The target was a DUF982 domain-containing protein from Rhizobium.

Target sequence: MSAIGWLVVLVERNQAVYIIASAEDALDLLFSDWPVNSGLPFILAMEACGGAATGAVTEEEAQFAFLAAAMDARVPFDFPK

Starting nanobody, numbered sequentially along the chain: QVQLVETGGGLVQAGGSLRLSCAASGNISDANALGWYRQAPGKQRELVAAIIEGDRALYADSVQGRFTISRDNAKNAVYLQMNSLTPEDTAVYFCNAILVFSLIDLDWADYWGQGTQVTVSS

In silico complex, binder last:
């Protein structure tokens, strides 16, 4: 089940596939297993996903920031069929 | 391999509109993400808008309500309609496509166009 406003996305990191169904899931991945730990897209994603987890930012805004960080870091993602 | 070519940039007065087009040399109908980025002088390139999972559009806060991303699978093209332009929208705009060929093999590619200049005068 995904958060309202968040489209479930599958993200590959280090030969594992993560199911990202919310800003909370995205924040966990950004914190624990992301290929970079700096740069504007990464920082904005951390801030937006953290803000969505507390209700300060919408899930849609957080998903935009997360996908921007994935694109910037060259982290591939796909969608469930 | 896919080549992306942006057109439609130019000089426009503040408050005006432009429509950017991105033509692809290969099939992008199955792209995982189609996007427009921009890079203003002295700034980092930023994601402006993206289409994910076919038709779901996402936008940066700074362009929400003013810009519309769309695609035409028959023409193998992606578009960005830009309304209510301000000088802060001045940048080189780049088209991007992300294709995932094999989930198991993690076989994927991202493709970028050369960019088209948009200049908004006050």
């Amino acid at each position: 089940m995904s958060a309202i406003g968040w489209l479930v996305v599958l993200v590959e990191r280090n030969q594992a596939v993560y199911i990202i169904a919310s800003a909370e899931d995205a924040l966990d991945l950004l914190f624990s297993d992301w290929p970079v730990n700096s740069g504007l897209p990464f920082i904005l994603a951390m801030e937006a996903c953290g803000g969505a987890a507390t209700g300060a930012v919408t899930e849609e805004e957080a998903q935009f920031a997360f996908l921007a960080a994935a694109m910037d870091a060259r982290v591939p993602f796909d969608f469930p069929k | 391999q896919v080549q992306l070519v942006e057109t439609g940039g130019g000089l426009v007065q503040a408050g005006g509109s432009l429509r950017l087009s991105c033509a692809a040399s290969g099939n992008i109908s199955d792209a995982n993400a189609l996007g427009w980025y921009r890079q203003a002088p002295g700034k980092q390139r930023e994601l402006v808008a993206a289409i994910i999972e076919g038709d779901r559009a996402l936008y940066a806060d700074s362009v929400q309500g003013r810009f519309t991303i769309s695609r035409d699978n028959a023409k193998n093209a992606v578009y960005l309609q830009m309304n209510s332009l301000t000088p802060e929208d001045t940048a080189v705009y780049f088209c991007n496509a992300i294709l995932v060929f094999s989930l198991i093999d993690l076989d994927w590619a991202d493709y970028w166009g050369q960019g088209t200049q948009v200049t908004v005068s006050s």

All structures and binding outcomes described here were computed, not measured.

With phenylalanine in place of Asn32 in CDR1 and tyrosine in place of Leu58 in CDR2, the nanobody was predicted to grip the target far worse. Asn32 had hydrogen-bonded to the target's Asp78 and Phe77 backbone, which a phenylalanine side chain cannot do, and Leu58 had rested against target Phe64. No reliable pose emerged to show which change mattered, and the starting sequence remained the working design.

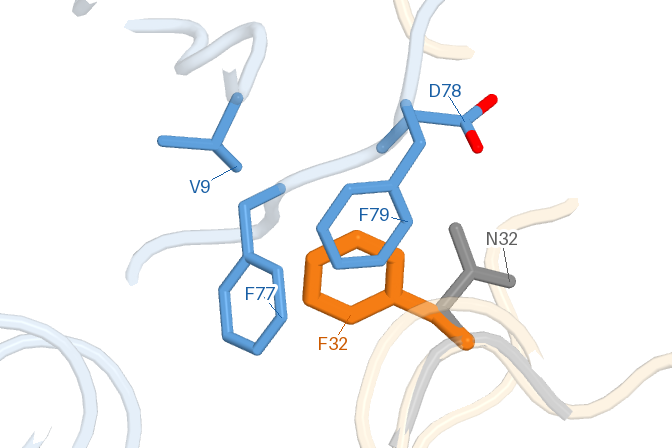
Phenylalanine in place of Asn32, laid onto the earlier pose by target Phe77, Asp78 and Phe79, with the old side chain gray, the new one orange and target residues blue. Dashes in these pictures mark polar contacts in a single prediction; the text goes by what most predictions agree on, which may be fewer bonds.

After glutamate went in place of Asp110 in CDR3, predicted affinity was higher. Both acids formed a salt bridge with target Arg74, but glutamate's extra carbon may have allowed a more comfortable reach. Although the binder's Tyr37 lost contact with target Met71, this became the working design.

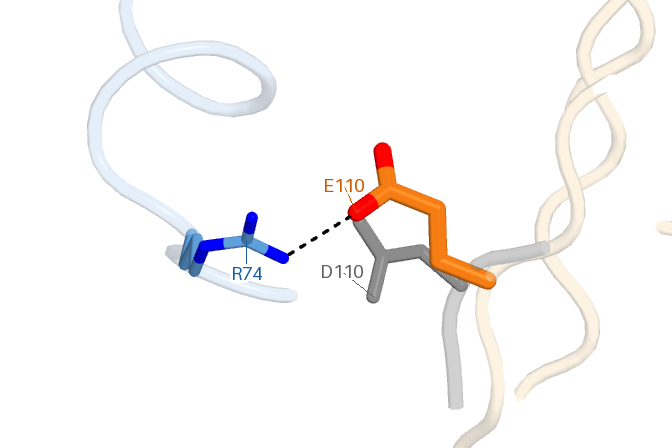
Glutamate in place of Asp110, with target Arg74.

There was reason to expect that tyrosine in place of Ile52 in CDR2 made binding weaker. Isoleucine had nestled among the target's hydrophobic Leu7, Leu67 and Phe79. Tyrosine met Leu67, Met71 and Phe77 instead, and the nanobody shifted, suggesting that the ring was too bulky for the original niche. Isoleucine stayed.

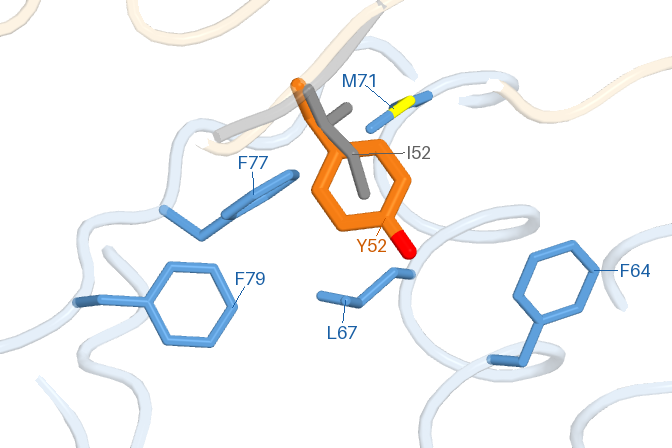
Tyrosine in place of Ile52 near target Leu67, Met71 and Phe77, with the old binder laid onto the new pose.

Our model estimated that glycine in place of both Glu53 in CDR2 and Leu106 in CDR3 boosted binding. Glu53 had lain against target Leu7 and Phe79, which glycine only grazed, and position 106 lost its contact with target Glu12. Meanwhile the binder's Asn32 reached Phe79 and its Ile52 reached Phe77. Removing a charged side chain from a greasy patch may have helped, though neither change was tested alone. Both entered the working design.

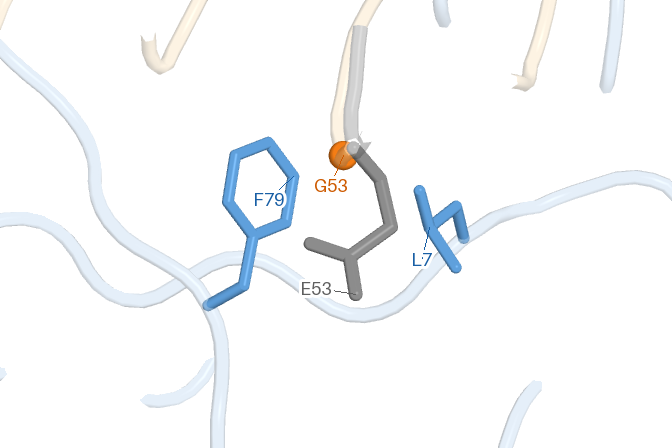
Glycine in place of Glu53, with target Leu7 and Phe79.

With proline in place of Leu58 and phenylalanine in place of Leu103 in CDR3, the predicted grip was much poorer. Leu58 had lain along the target's helix at Glu60, Gln63 and Phe64, while Leu103 had touched Leu10, Val11, Glu12, Pro76 and Asp78. Proline may have distorted the backbone, or the ring crowded its site, but there was no dependable pose to consult. Both leucines stayed.

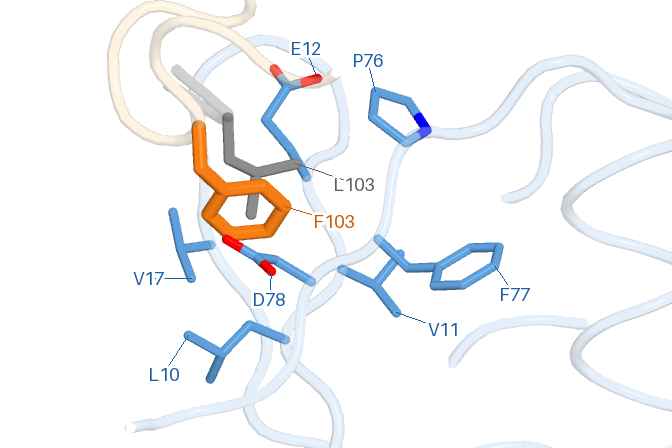
Phenylalanine in place of Leu103, with target Leu10, Val11, Glu12, Pro76 and Asp78.

After glutamate returned in place of Gly53, with lysine in place of Arg56 in CDR2, predicted affinity was far lower. Arg56 had hydrogen-bonded to the backbone of target Gly5 and leaned on Leu7. The pose moved, and neither new residue held a steady contact. Lysine keeps the charge but lacks arginine's broad hydrogen-bonding tip, which may have contributed. Neither change was kept.

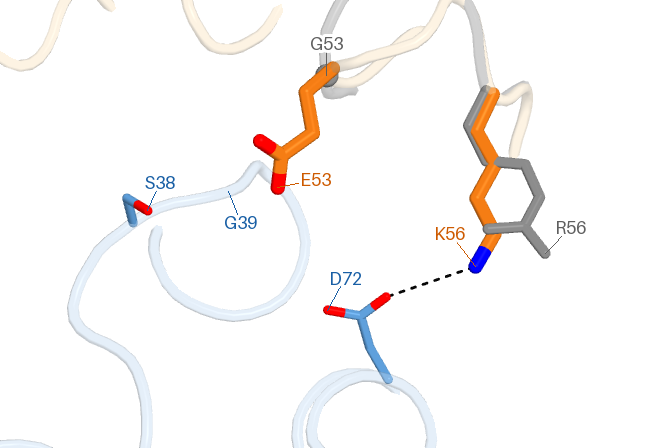
Lysine in place of Arg56 and glutamate in place of Gly53, with target Ser38, Gly39 and Asp72 and the old binder laid onto the new pose.

Lysine alone in place of Gly53 was expected to make binding weaker. It restored fuller contact with target Leu7 and Phe79, but the binder's Asn32 lost Phe79. A long side chain here may have kept a more useful neighbor from settling, so added contact was not necessarily a gain. Glycine stayed.

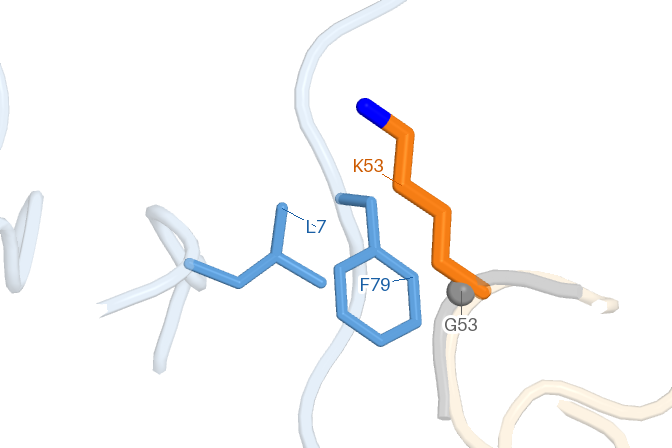
Lysine in place of Gly53, with target Leu7 and Phe79.

Our model estimated that methionine in place of Asn32, with tyrosine in place of Ile98 in CDR3, greatly diminished binding. Methionine still touched target Phe77, Asp78 and Phe79, but without asparagine's hydrogen bonds. Tyrosine left target Met71 for Pro76 and Phe77 and hydrogen-bonded to the Val75 backbone. That new bond apparently did not offset the losses, and the pair was dropped.

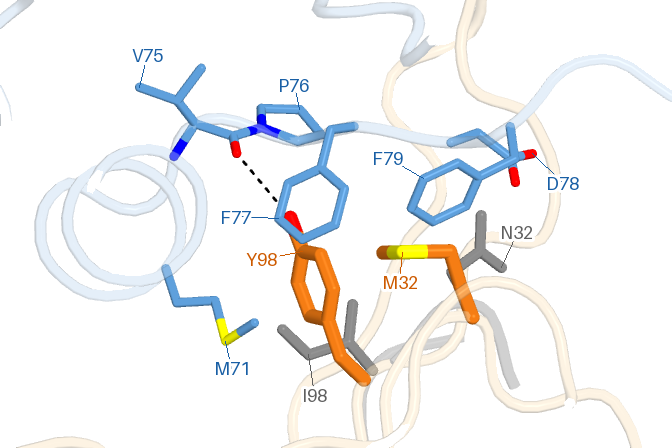
Methionine in place of Asn32 and tyrosine in place of Ile98, with target Met71 and Val75 through Phe79.

With asparagine in place of Gly53 and aspartate in place of Val100 in CDR3, the nanobody was predicted to hold on far less well. Asn53 gained a hydrogen bond to target Asp78. However, Val100 had brushed Pro76, Phe77 and Asp78, whereas aspartate made no lasting contact, perhaps repelled by the like charge of Asp78. Both changes were discarded.

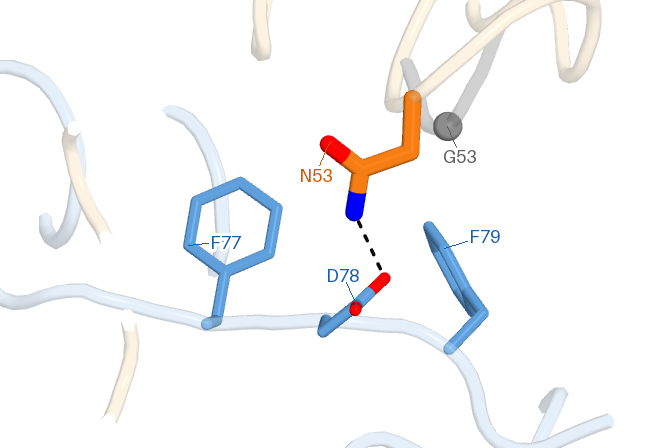
Asparagine in place of Gly53 near target Phe77, Asp78 and Phe79, with the old binder laid onto the new pose.

After valine went in place of Ile52 and tyrosine in place of Gly53, computed affinity fell sharply. Ile52 had contacted target Leu7, Leu67, Phe77 and Phe79. Valine may have underfilled that space while tyrosine crowded its edge, but no trustworthy pose was found. The working design stood.

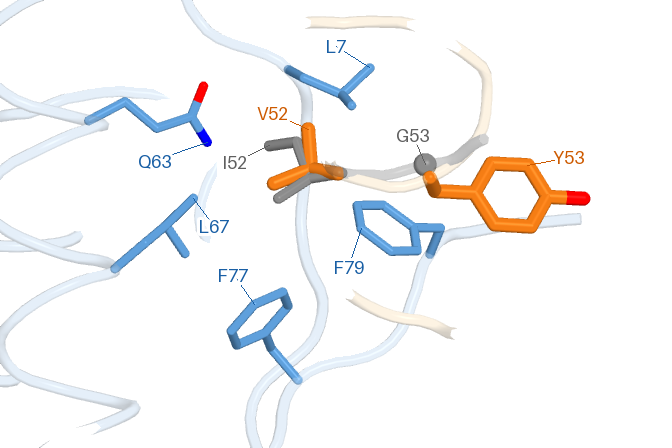
Valine in place of Ile52 and tyrosine in place of Gly53, laid onto the earlier pose by target Leu7, Leu67, Phe77 and Phe79.

There was reason to expect that glutamate in place of Gly54 in CDR2, with leucine in place of Ile98, made binding stronger. Position 54 had no steady target contact before or after. Leucine kept target Met71 and added Pro76 and Phe77, while the binder's Glu110 also reached Met71. Leucine's branch, farther from the backbone, plausibly suited this hydrophobic surface, though its effect was not isolated. Both changes joined the working design.

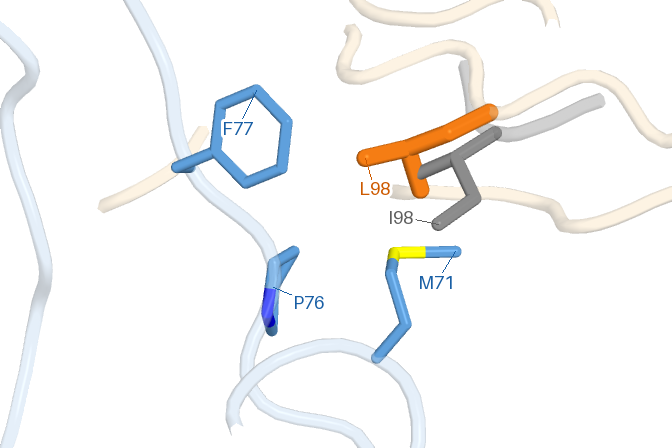
Leucine in place of Ile98, with target Met71, Pro76 and Phe77.

Our model estimated that serine in place of Ile52 and tyrosine in place of Leu98 diminished binding greatly. Small, polar serine gave up target Leu7, Leu67 and Phe77 and touched only Phe79. Tyrosine kept Phe77 but lost Met71 and Pro76. Two well-fitted hydrophobic side chains seemed to have been lost at once, and neither change was retained.

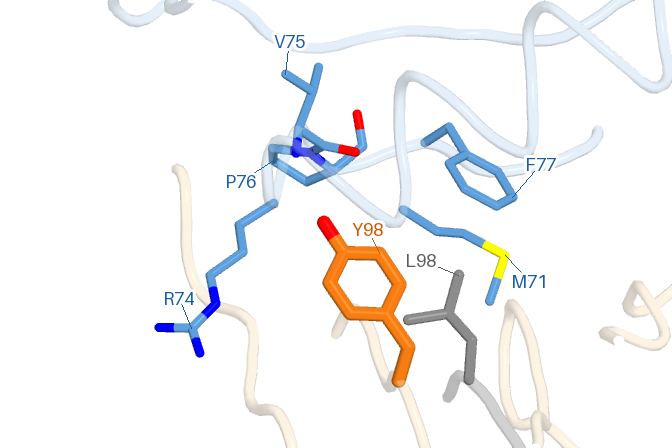
Tyrosine in place of Leu98, with target Met71, Pro76 and Phe77.

With leucine in place of Ile104 in CDR3, the predicted grip was about the same. Leucine sat against target Val17, which isoleucine had only skimmed, but this peripheral contact apparently counted for little. Isoleucine stayed.

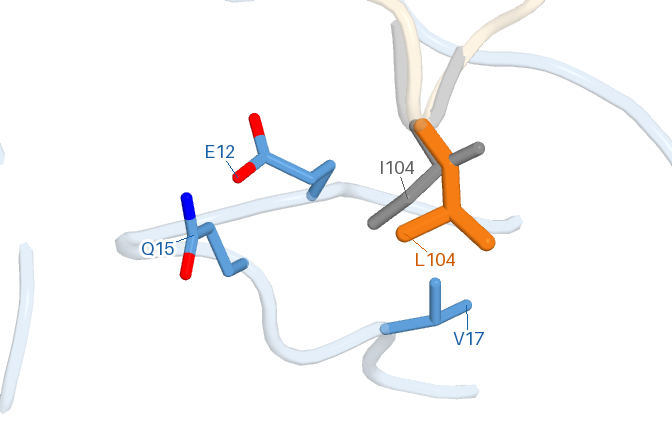
Leucine in place of Ile104, with target Glu12, Gln15 and Val17.

After proline went in place of Ala33 in CDR1, predicted affinity was much lower. Proline kept alanine's contact with target Phe77 and added Met71, but the binder's Leu98 lost Met71 and Pro76. The rigid ring may have intruded on space that leucine used better, so alanine remained.

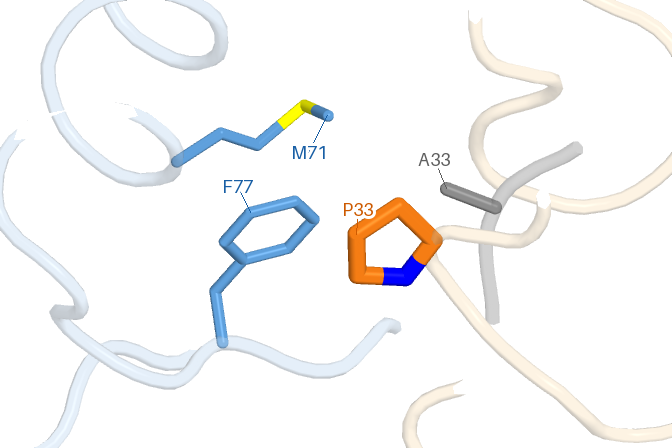
Proline in place of Ala33, with target Met71 and Phe77.

Methionine in place of Asn32, with asparagine in place of Arg56, was expected to make binding far weaker. The original residues had hydrogen-bonded to the target backbone at Phe77 and Gly5, respectively. Methionine lacks the amide and asparagine lacks arginine's reach, so both anchors were probably lost, though no credible pose confirmed this. Neither change was adopted.

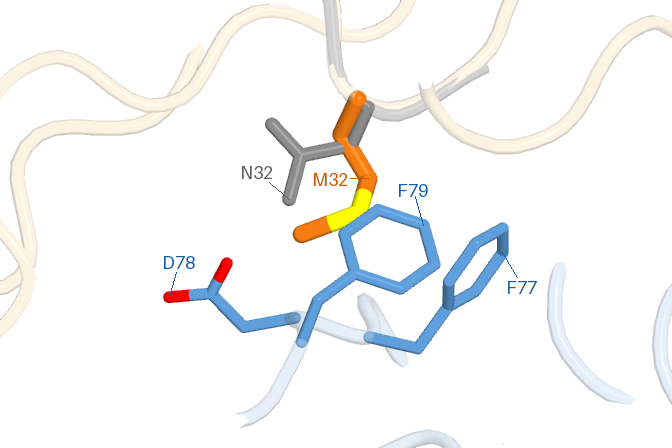
Methionine in place of Asn32, laid onto the earlier pose by target Phe77, Asp78 and Phe79.

Our model estimated that aspartate alone in place of Asn32 severely diminished binding. The position lost all steady contact, including its hydrogen bonds to target Phe77 and Asp78. Aspartate has nearly the same shape, but its charged side chain cannot donate hydrogen bonds and would repel Asp78. Asparagine stayed, its donor role likely explaining why every replacement had appeared in a much poorer design.

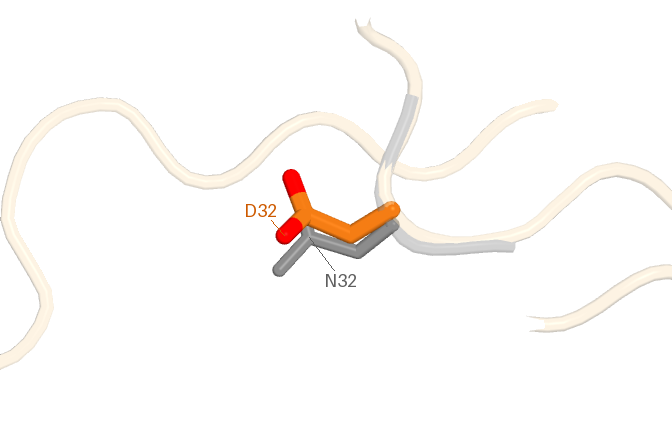
Aspartate in place of Asn32, with the old binder laid onto the new pose and no target residue near enough to draw.

With phenylalanine in place of Val100, the nanobody was predicted to grip far worse. Valine had rested against target Asp78, whereas the ring lay on Pro76 and Phe77. The binder's Leu98 lost Pro76 and its Ile52 lost Phe77, suggesting that the ring competed for surface already covered. Valine was retained.

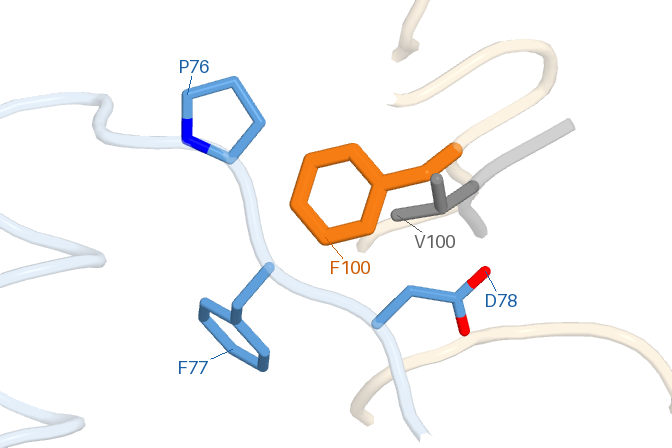
Phenylalanine in place of Val100, with target Pro76, Phe77 and Asp78.

After isoleucine went in place of Leu103, predicted affinity dropped steeply. Isoleucine kept target Glu12, Pro76 and Asp78 and added Phe77, but lost Leu10 and Val11. Branching nearer the backbone probably kept it from spanning the target's strand and loop as leucine had. Leucine stayed.

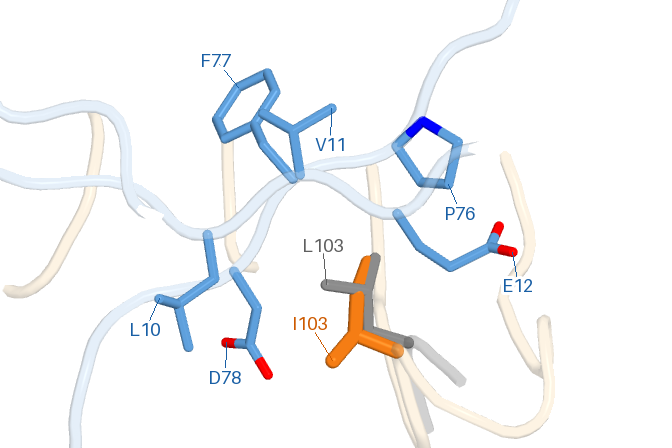
Isoleucine in place of Leu103, with target Leu10, Val11, Glu12 and Pro76 through Asp78.

The best design overall was therefore the working design carrying Gly53, Glu54, Leu98, Gly106 and Glu110. It had a confidently modelled interface and was predicted to bind far better than the starting nanobody.

Its sequence: QVQLVETGGGLVQAGGSLRLSCAASGNISDANALGWYRQAPGKQRELVAAIIGEDRALYADSVQGRFTISRDNAKNAVYLQMNSLTPEDTAVYFCNALLVFSLIDGDWAEYWGQGTQVTVSS

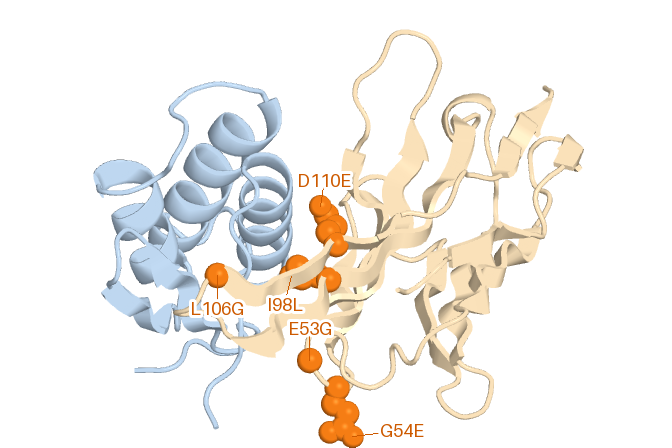
The whole final complex, with the target pale blue, the binder pale orange and side chains that differ from the start as orange spheres.

The predictions favored a binder that covered the target's loop from Pro76 to Phe79 with closely fitted side chains. Binder position 32 called for asparagine's neutral amide to bond with Asp78 and the Phe77 backbone. Around it, the favored residues were small or aliphatic: Ala33 against Phe77, Ile52 among Leu7, Leu67 and Phe77, Leu98 across Met71, Pro76 and Phe77, Val100 beside Asp78, and Leu103 reaching the strand at Leu10 and Val11. Glycine did best at 53.

Farther out, the predictions favored glutamate at 110 for target Arg74. The binder's Arg56 at Gly5 and Leu58 at Phe64 also looked worth keeping, though they were only changed in pairs, while its Leu47 and Trp108 contributed contacts that were never tested. The models argued against aromatic rings at 52, 98 and 100, proline at 33, long side chains at 53, and acids facing target Asp78.